# Tuning a minibinder against a YCII-related domain-containing protein

The target was a YCII-related domain-containing protein from Actinomycetes.

Target sequence: MPQNEMKAKPDERHSGAQKVVFLCFTEPISLSPEEMRPHLDAHKAWLAEMERSSVLFLAGPMLDENYRFSGSGLFVLRADSMSEAASIADADPFHANGIRKYKLVPWQINEGSMEIKASLSDGKFRLV

Starting binder: SEIAANLTPEEKAEKGKEIANAIFDYDMTGNEKEMIRKVKEVLKGLSDEQKEDVLTIAEVMLII

In silico complex, binder last:
């Protein structure tokens, strides 16, 4: 790694308006169920903890051009630097045990909108 | 010697993908009967071990 790796810190001129997150593109090295199975529960626990801690912003499987599962996926990670994001991704039991591999891409969020609606009677929570 | 009807890792992956997509289609359409039909078709003729392997792959594809 370069000695002068940039940190993903907010630029003061853009603080509060811009966020840097890390796109973790993950794909299988092995499709062997024998290799996957010993790590599957730990992998699910890692995902749950990353979501609970808000380290995991968004995640999901990638689809091919026919909208079918390809076996690859995307984790969107909140981290303060590329090296911190890599440490988080390395801790996924599937990455740690050679079941999957990943590539990280820092991504700056500049545009978009989000609405949340809370629906009290049906027990769902969506804030607007 | 005769070769038993074994599945290669690639064949297991394709069957797992078919099941994952059948479940995805059910999530989108609500058509449980069609999902069950497709899953049974994919698993038809497989040993218990082969079924477990294919279903493990399907689960991993759904949850990444």
């Amino acid at each position: 790694m370069p000695q002068n790796e940039m940190k993903a810190k907010p630029d003061e001129r853009h603080s509060g308006a811009q966020k840097v997150v890390f796109l973790c593109f993950t794909e299988p090295i092995s499709l062997s169920p024998e290799e996957m199975r010993p790590h599957l529960d730990a992998h699910k626990a890692w995902l749950a903890e990353m979501e609970r801690s808000s380290v995991l912003f968004l995640a999901g499987p990638m689809l091919d051009e026919n909208y079918r599962f390809s076996g690859s996926g995307l984790f969107v990670l909140r981290a303060d630097s590329m090296s911190e994001a890599a440490s988080i991704a390395d801790a996924d039991p599937f990455h740690a045990n050679g079941i999957r591999k990943y590539k990280l891409v820092p991504w700056q969020i500049n545009e978009g909108s989000m609405e949340i609606k809370a629906s009290l009677s049906d027990g769902k929570f969506r804030l607007v | 010697s005769e070769i038993a009807a074994n599945l290669t890792p690639e064949e297991k992956a394709e069957k797992g993908k078919e099941i994952a997509n059948a479940i995805f289609d059910y999530d989108m359409t609500g058509n449980e009967k069609e999902m069950i039909r497709k899953v049974k078709e994919v698993l038809k003729g497989l040993s218990d071990e082969q079924k477990e392997d294919v279903l493990t792959i399907a689960e991993v594809m759904l949850i990444i």

Every structure and outcome here was computed, and none was confirmed by experiment.

## 1. I63W

Carrying I63W, the binder was predicted to hold the target about as well as the starting design, which remained the reference. In helix 3, I63 lay against target K44. Tryptophan kept that contact, reached target L47 and made a backbone hydrogen bond to target H43, while binder E59 settled against target L40 and K44. The extra contacts brought no clear benefit.

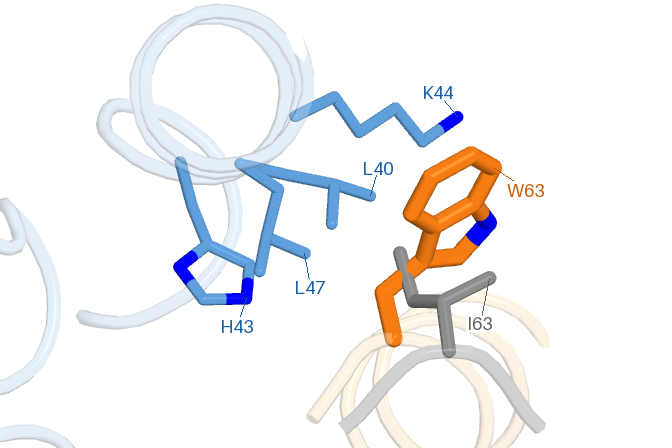
I63W near target L40, H43, K44 and L47, with the old side chain in gray, the new one in orange and target residues in blue. Throughout, dashed lines are the polar contacts of just the one model drawn; the text goes by what most predictions agree on, which may be fewer bonds.

## 2. M61S

Bottom line on M61S: predicted binding was essentially unaffected, and the reference stayed. The helix 3 methionine had rested on target G71, whereas serine only grazed target P61 and F69. Binder I64 gained contact with target R100 but lost target G60 and its hydrogen bond to H43. A small, neutral side chain seemed tolerable here.

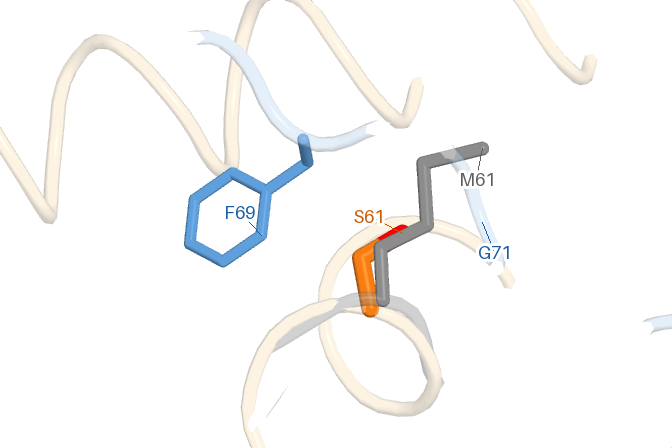
M61S beside target F69 and G71.

## 3. D53A

D53A weakened predicted binding and was dropped. In helix 3, D53 had sat against target P33 and formed a salt bridge with target R37. Alanine cannot pair with arginine, a likely cause of the loss, although the mutant could not be placed reliably enough to read its contacts.

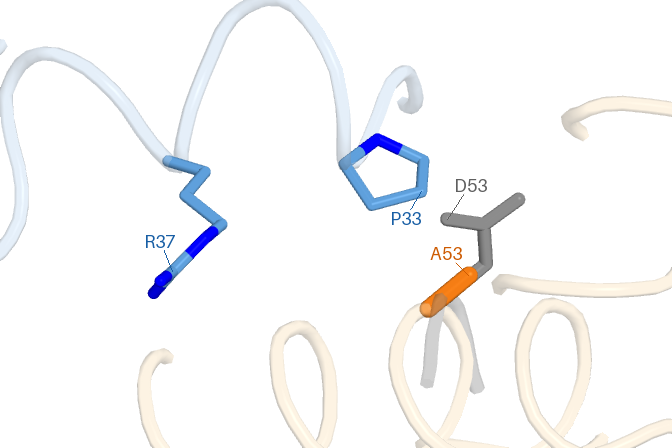
D53A beside target P33 and R37.

## 4. N21Y

With N21Y, the modelled interaction was weaker than that of the reference, so asparagine stayed. Both side chains touched target R68 from helix 1, but tyrosine lost the hydrogen bond to the backbone of target F69. The salt bridge from binder D25 to target R68 also disappeared. The bulky ring probably could not stand in for an amide at the target backbone.

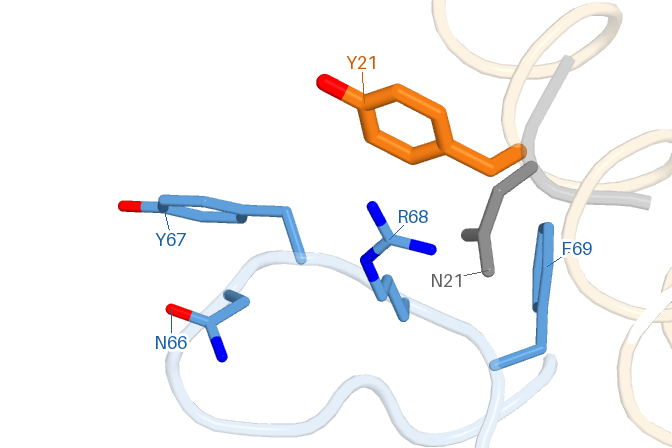
N21Y with target N66, Y67, R68 and F69.

## 5. I36R

The verdict on I36R: improved predicted binding, making this mutant the new reference. Neither isoleucine nor arginine at this helix 2 position made a consistent contact with the target, so the contacts did not explain the gain.

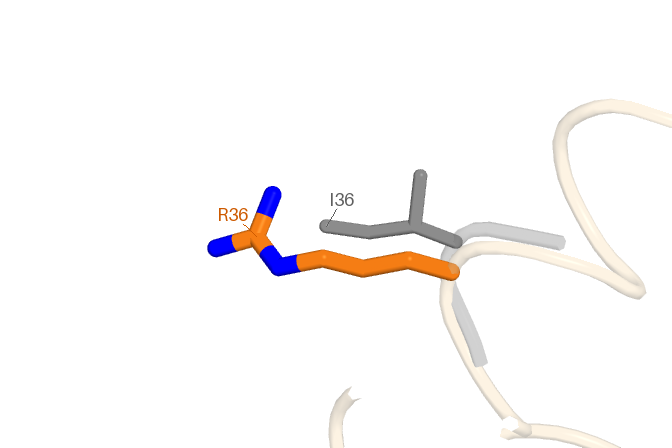
I36R, with no target residue close enough to draw.

## 6. F24M/D53F

F24M/D53F greatly weakened predicted binding and was discarded. In helix 1, F24 had nestled among target L63, Y67 and F69, while binder D53 paired with target R37 despite the like charge of nearby target E34. The mutant had no dependable placement. It gave up both an aromatic ring at 24 and a charge at 53, and their costs could not be separated.

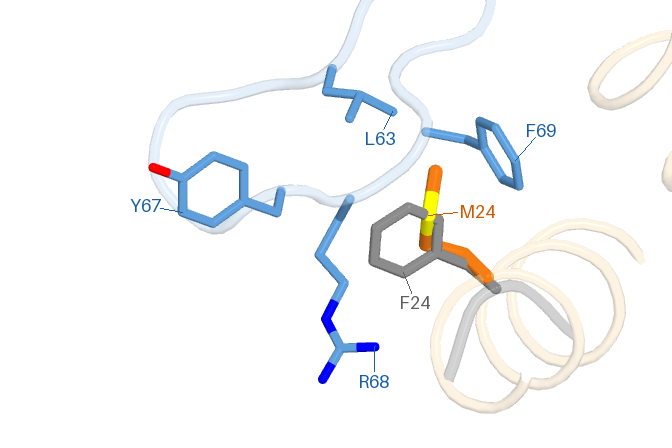
F24M with target L63, Y67, R68 and F69.

## 7. D53S

Carrying D53S, the binder formed a far weaker predicted interaction than the reference, and the replacement was rejected. Its position on the target was again uncertain. Serine is polar but uncharged, which suggested that polarity alone could not replace the carboxylate facing target R37.

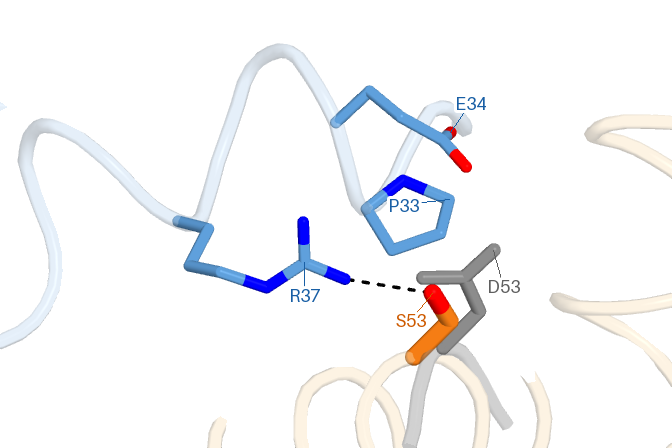
D53S with target P33, E34 and R37.

## 8. L55I

Bottom line on L55I: poorer predicted binding, so leucine stayed. Neither residue at this helix 3 position touched the target consistently, leaving no explanation in the contacts. One possibility was that beta-branched isoleucine suited the binder's own helix less well.

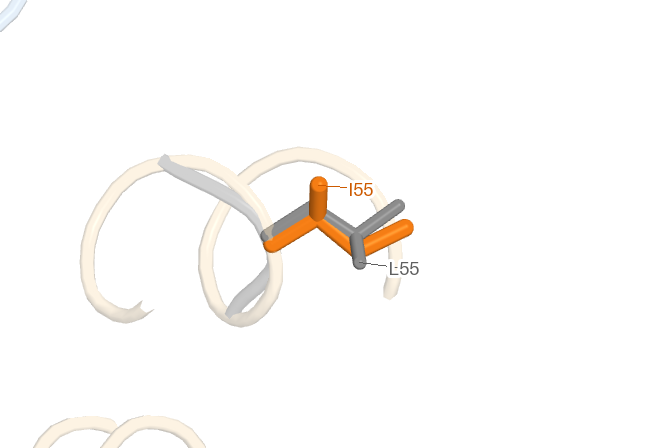
L55I, with no target residue near enough to show.

## 9. E59S

E59S weakened computed binding and was not kept. The helix 3 glutamate had formed a salt bridge with target K44, whereas serine merely brushed target L40. Binder I64 also lost contact with target P61. Serine presumably lacked both the reach and the charge to engage the lysine.

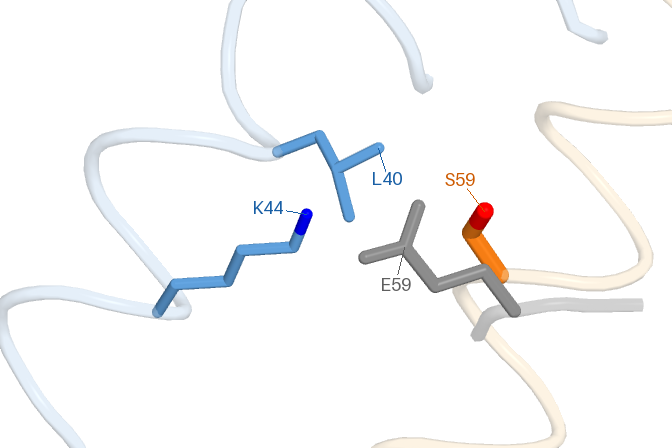
E59S beside target L40 and K44.

## 10. D53S/M61D

With D53S/M61D, the predicted interaction was far weaker than that of the reference, and the pair was dropped. Binder D53 had paired with target R37 and binder M61 had leaned on target L31, but the mutant's contacts were too uncertain to interpret. D53S alone had already caused a large loss, so this said little about M61D.

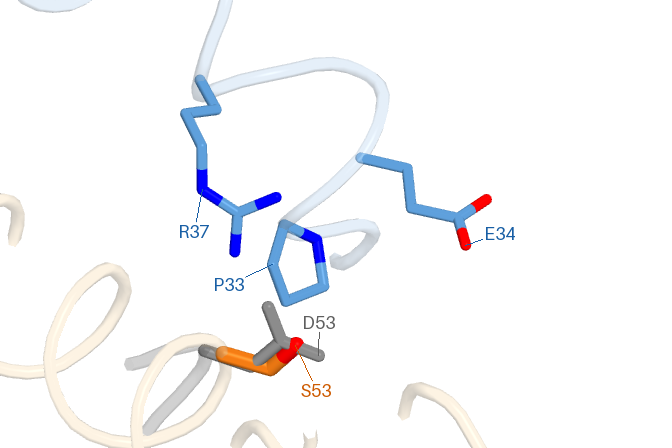
The D53S replacement of the double mutant, with target P33, E34 and R37.

## 11. N21Q/T56L

The verdict on N21Q/T56L: improved predicted binding, and both replacements joined I36R in the reference. In helix 1, the longer Q21 stayed against target R68 and hydrogen bonded to the backbone of target Y67 instead of F69. In helix 3, T56 had only skimmed target R37 and L40, whereas leucine fitted against both and against target M36.

Binder M61 also gained contact with target S70 and G71, while the salt bridges from binder D25 to target R68 and from binder E52 to target R37 were lost. Fuller hydrophobic packing and a backbone hydrogen bond plausibly outweighed those losses, but neither replacement was tested alone.

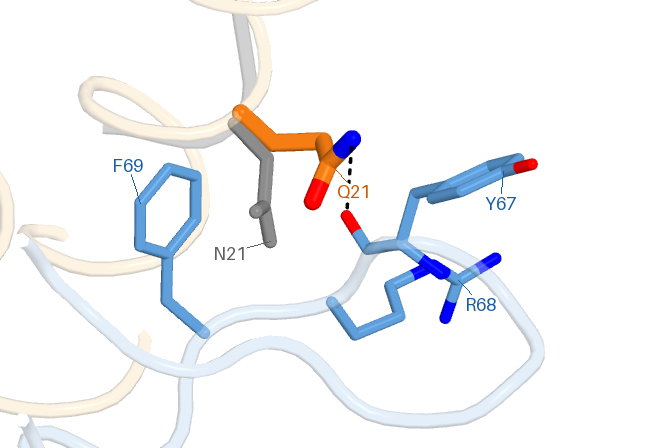
N21Q with target Y67, R68 and F69.

## 12. I64R

I64R sharply weakened predicted binding and was rejected. At the binder's C-terminal tip, I64 had tucked against target G60, P61, G73, L74 and F75, with its backbone hydrogen bonded to target H43. Arginine made only glancing contacts in this area, and binder M61 lost target S70. This largely nonpolar pocket seemed a poor home for a long, charged side chain.

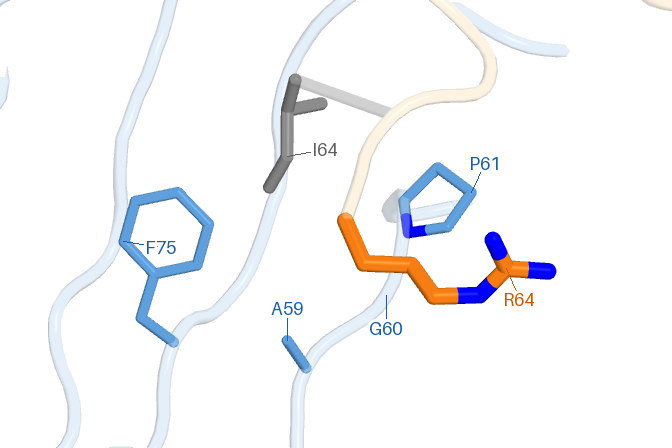
I64R with target A59, G60, P61 and F75, the old binder laid onto the new pose.

## 13. M61D

Carrying M61D, the binder had a far weaker modelled interaction than the reference, so methionine stayed. M61 by then touched target L31, F69, S70 and G71, while aspartate hardly reached target P61 and F69. Binder I64 gained target R100 but lost its hydrogen bond to H43, and binder F24 and V60 lost target Y67 and M36, respectively.

Serine had been tolerated, so the trouble was probably the negative charge more than the smaller size, though that comparison came from an earlier reference.

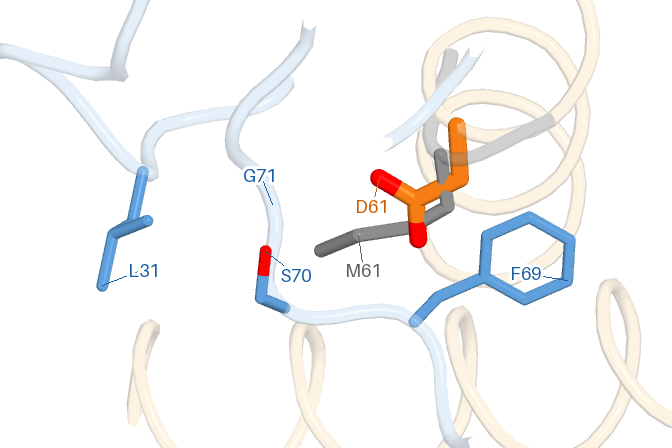
M61D with target L31, F69, S70 and G71.

## 14. L62G

Bottom line on L62G: much poorer predicted binding, leaving the reference unchanged. In helix 3, L62 had pressed against target F69, whereas glycine made only faint contact with target P61. Binder M61 and I64 also lost target S70 and L74, respectively. Glycine removed a hydrophobic contact and may have loosened the end of the helix too.

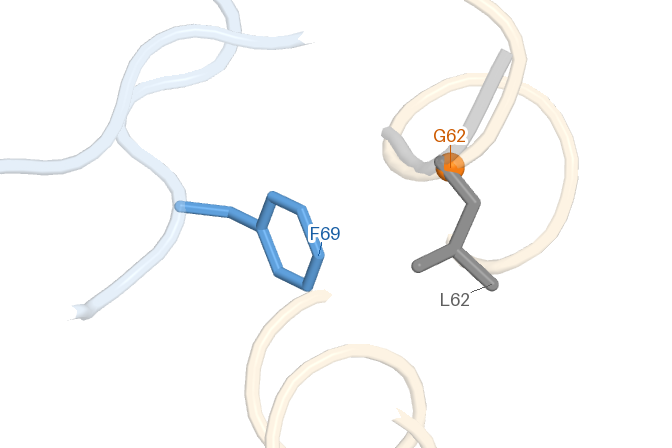
L62G beside target F69.

## 15. E52D

E52D had no appreciable effect on predicted binding and was not adopted. In helix 3, E52 had already lost its salt bridge and only grazed target R37, as did aspartate. Shortening such a peripheral side chain apparently cost little.

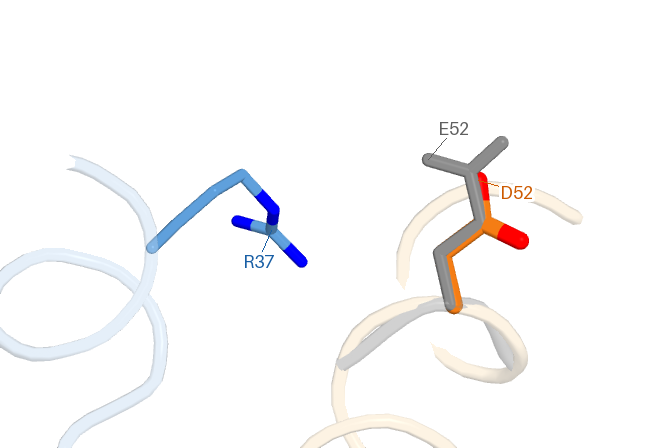
E52D beside target R37.

## 16. K17S/D53Y

With K17S/D53Y, the computed interaction was far weaker than that of the reference, and neither replacement was kept. In helix 1, S17 traded lysine's contact with target S70 for a hydrogen bond to the backbone of target F69. Binder Y53 still met target P33 but had no salt bridge to R37.

Binder L56 also shifted from target M36 to P33, and binder F24 and M61 lost target Y67 and L31, respectively. The missing charge at 53 fitted the earlier losses, although K17S may have contributed.

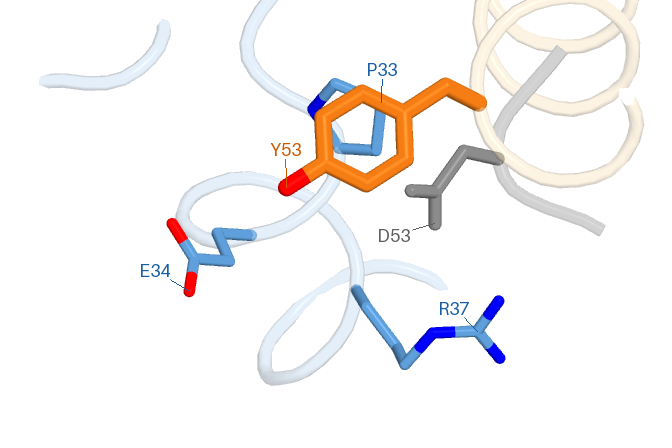
D53Y with target P33, E34 and R37.

## 17. K17L/Q21G

The verdict on K17L/Q21G: much poorer predicted binding, so the pair was discarded. Binder L17 touched target F69 instead of S70, while G21 gave up the hydrogen bond to target Y67 and the contact with R68. Binder F24 and M61 lost target Y67 and S70, respectively. Losing the amide and putting glycine into helix 1 could both have hurt, but Q21G was not tested separately.

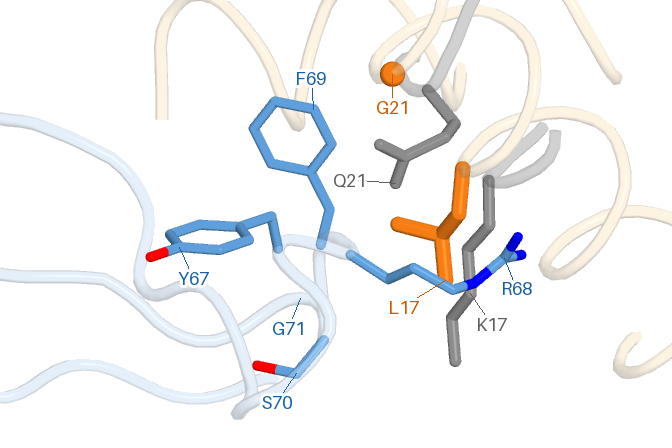
K17L/Q21G with target Y67, R68, F69, S70 and G71.

## 18. A13V

A13V improved predicted binding and entered the reference. Both alanine and valine rested on target L31 from helix 1. No new partner appeared, so the larger valine may simply have covered that leucine more fully.

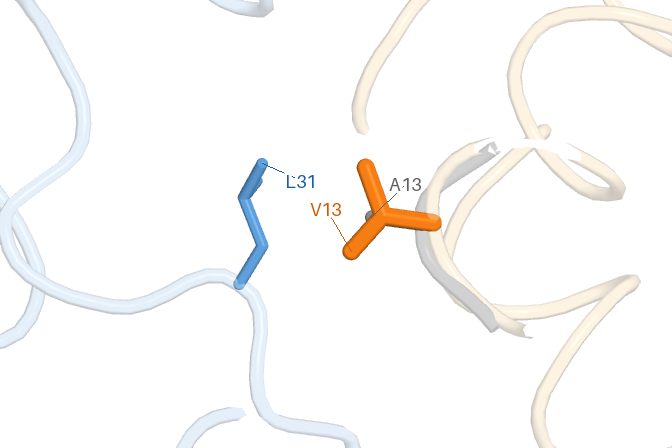
A13V beside target L31.

## 19. E49K

Carrying E49K, the binder roughly matched the reference in predicted binding, and glutamate stayed. In helix 3, E49 had made no lasting target contact, while lysine brought a positive charge near target R37. Any repulsion seemed minor, perhaps because a flexible lysine can turn toward solvent.

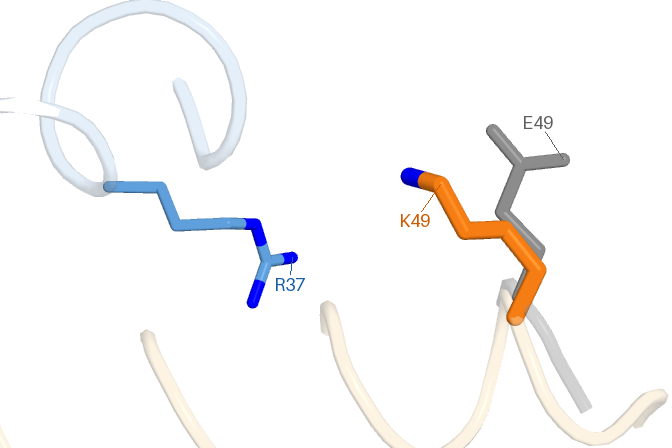
E49K beside target R37.

## The final design and what the target favored

The best design carried A13V/N21Q/I36R/T56L. Its interface was modelled with confidence, and its predicted binding was far better than that of the starting design.

Final binder: SEIAANLTPEEKVEKGKEIAQAIFDYDMTGNEKEMRRKVKEVLKGLSDEQKEDVLLIAEVMLII

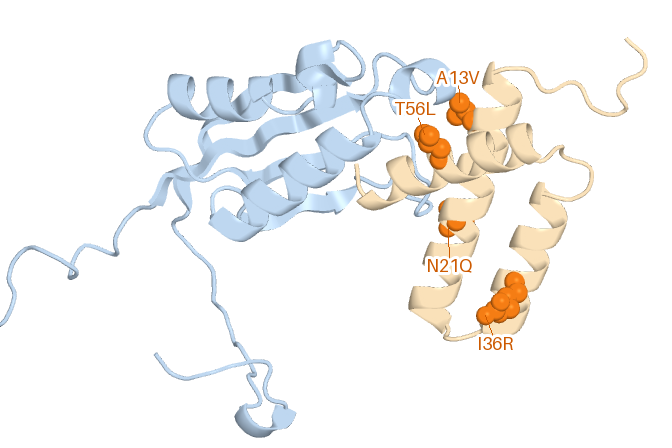
The whole final complex, with the target in pale blue, the binder in pale orange and the side chains changed from the start as orange spheres.

The predictions favored a hydrophobic face on binder helix 3: L56 against target M36, R37 and L40, I57 on P33, V60 on M36 and F94, and L62 on F69. Just beyond it, nonpolar I64 filled the target pocket around P61 and F75. Acidic side chains were preferred at binder 53 and 59, opposite target R37 and K44.

On binder helix 1, they favored valine at 13 against target L31 and an amide at 21 that could hydrogen bond to the target backbone. Aromatic F24 covered target L63, Y67 and F69, though its contribution was never isolated. Away from direct contact, binder R36 and L55 were preferred for unclear reasons.

The replacements to avoid, by these predictions, were those that removed the acid at binder 53 or 59, or put tyrosine at 21, aspartate at 61, glycine at 62 or arginine at 64. Extra bulk at 63 and the changes tried at 49 and 52 made little predicted difference.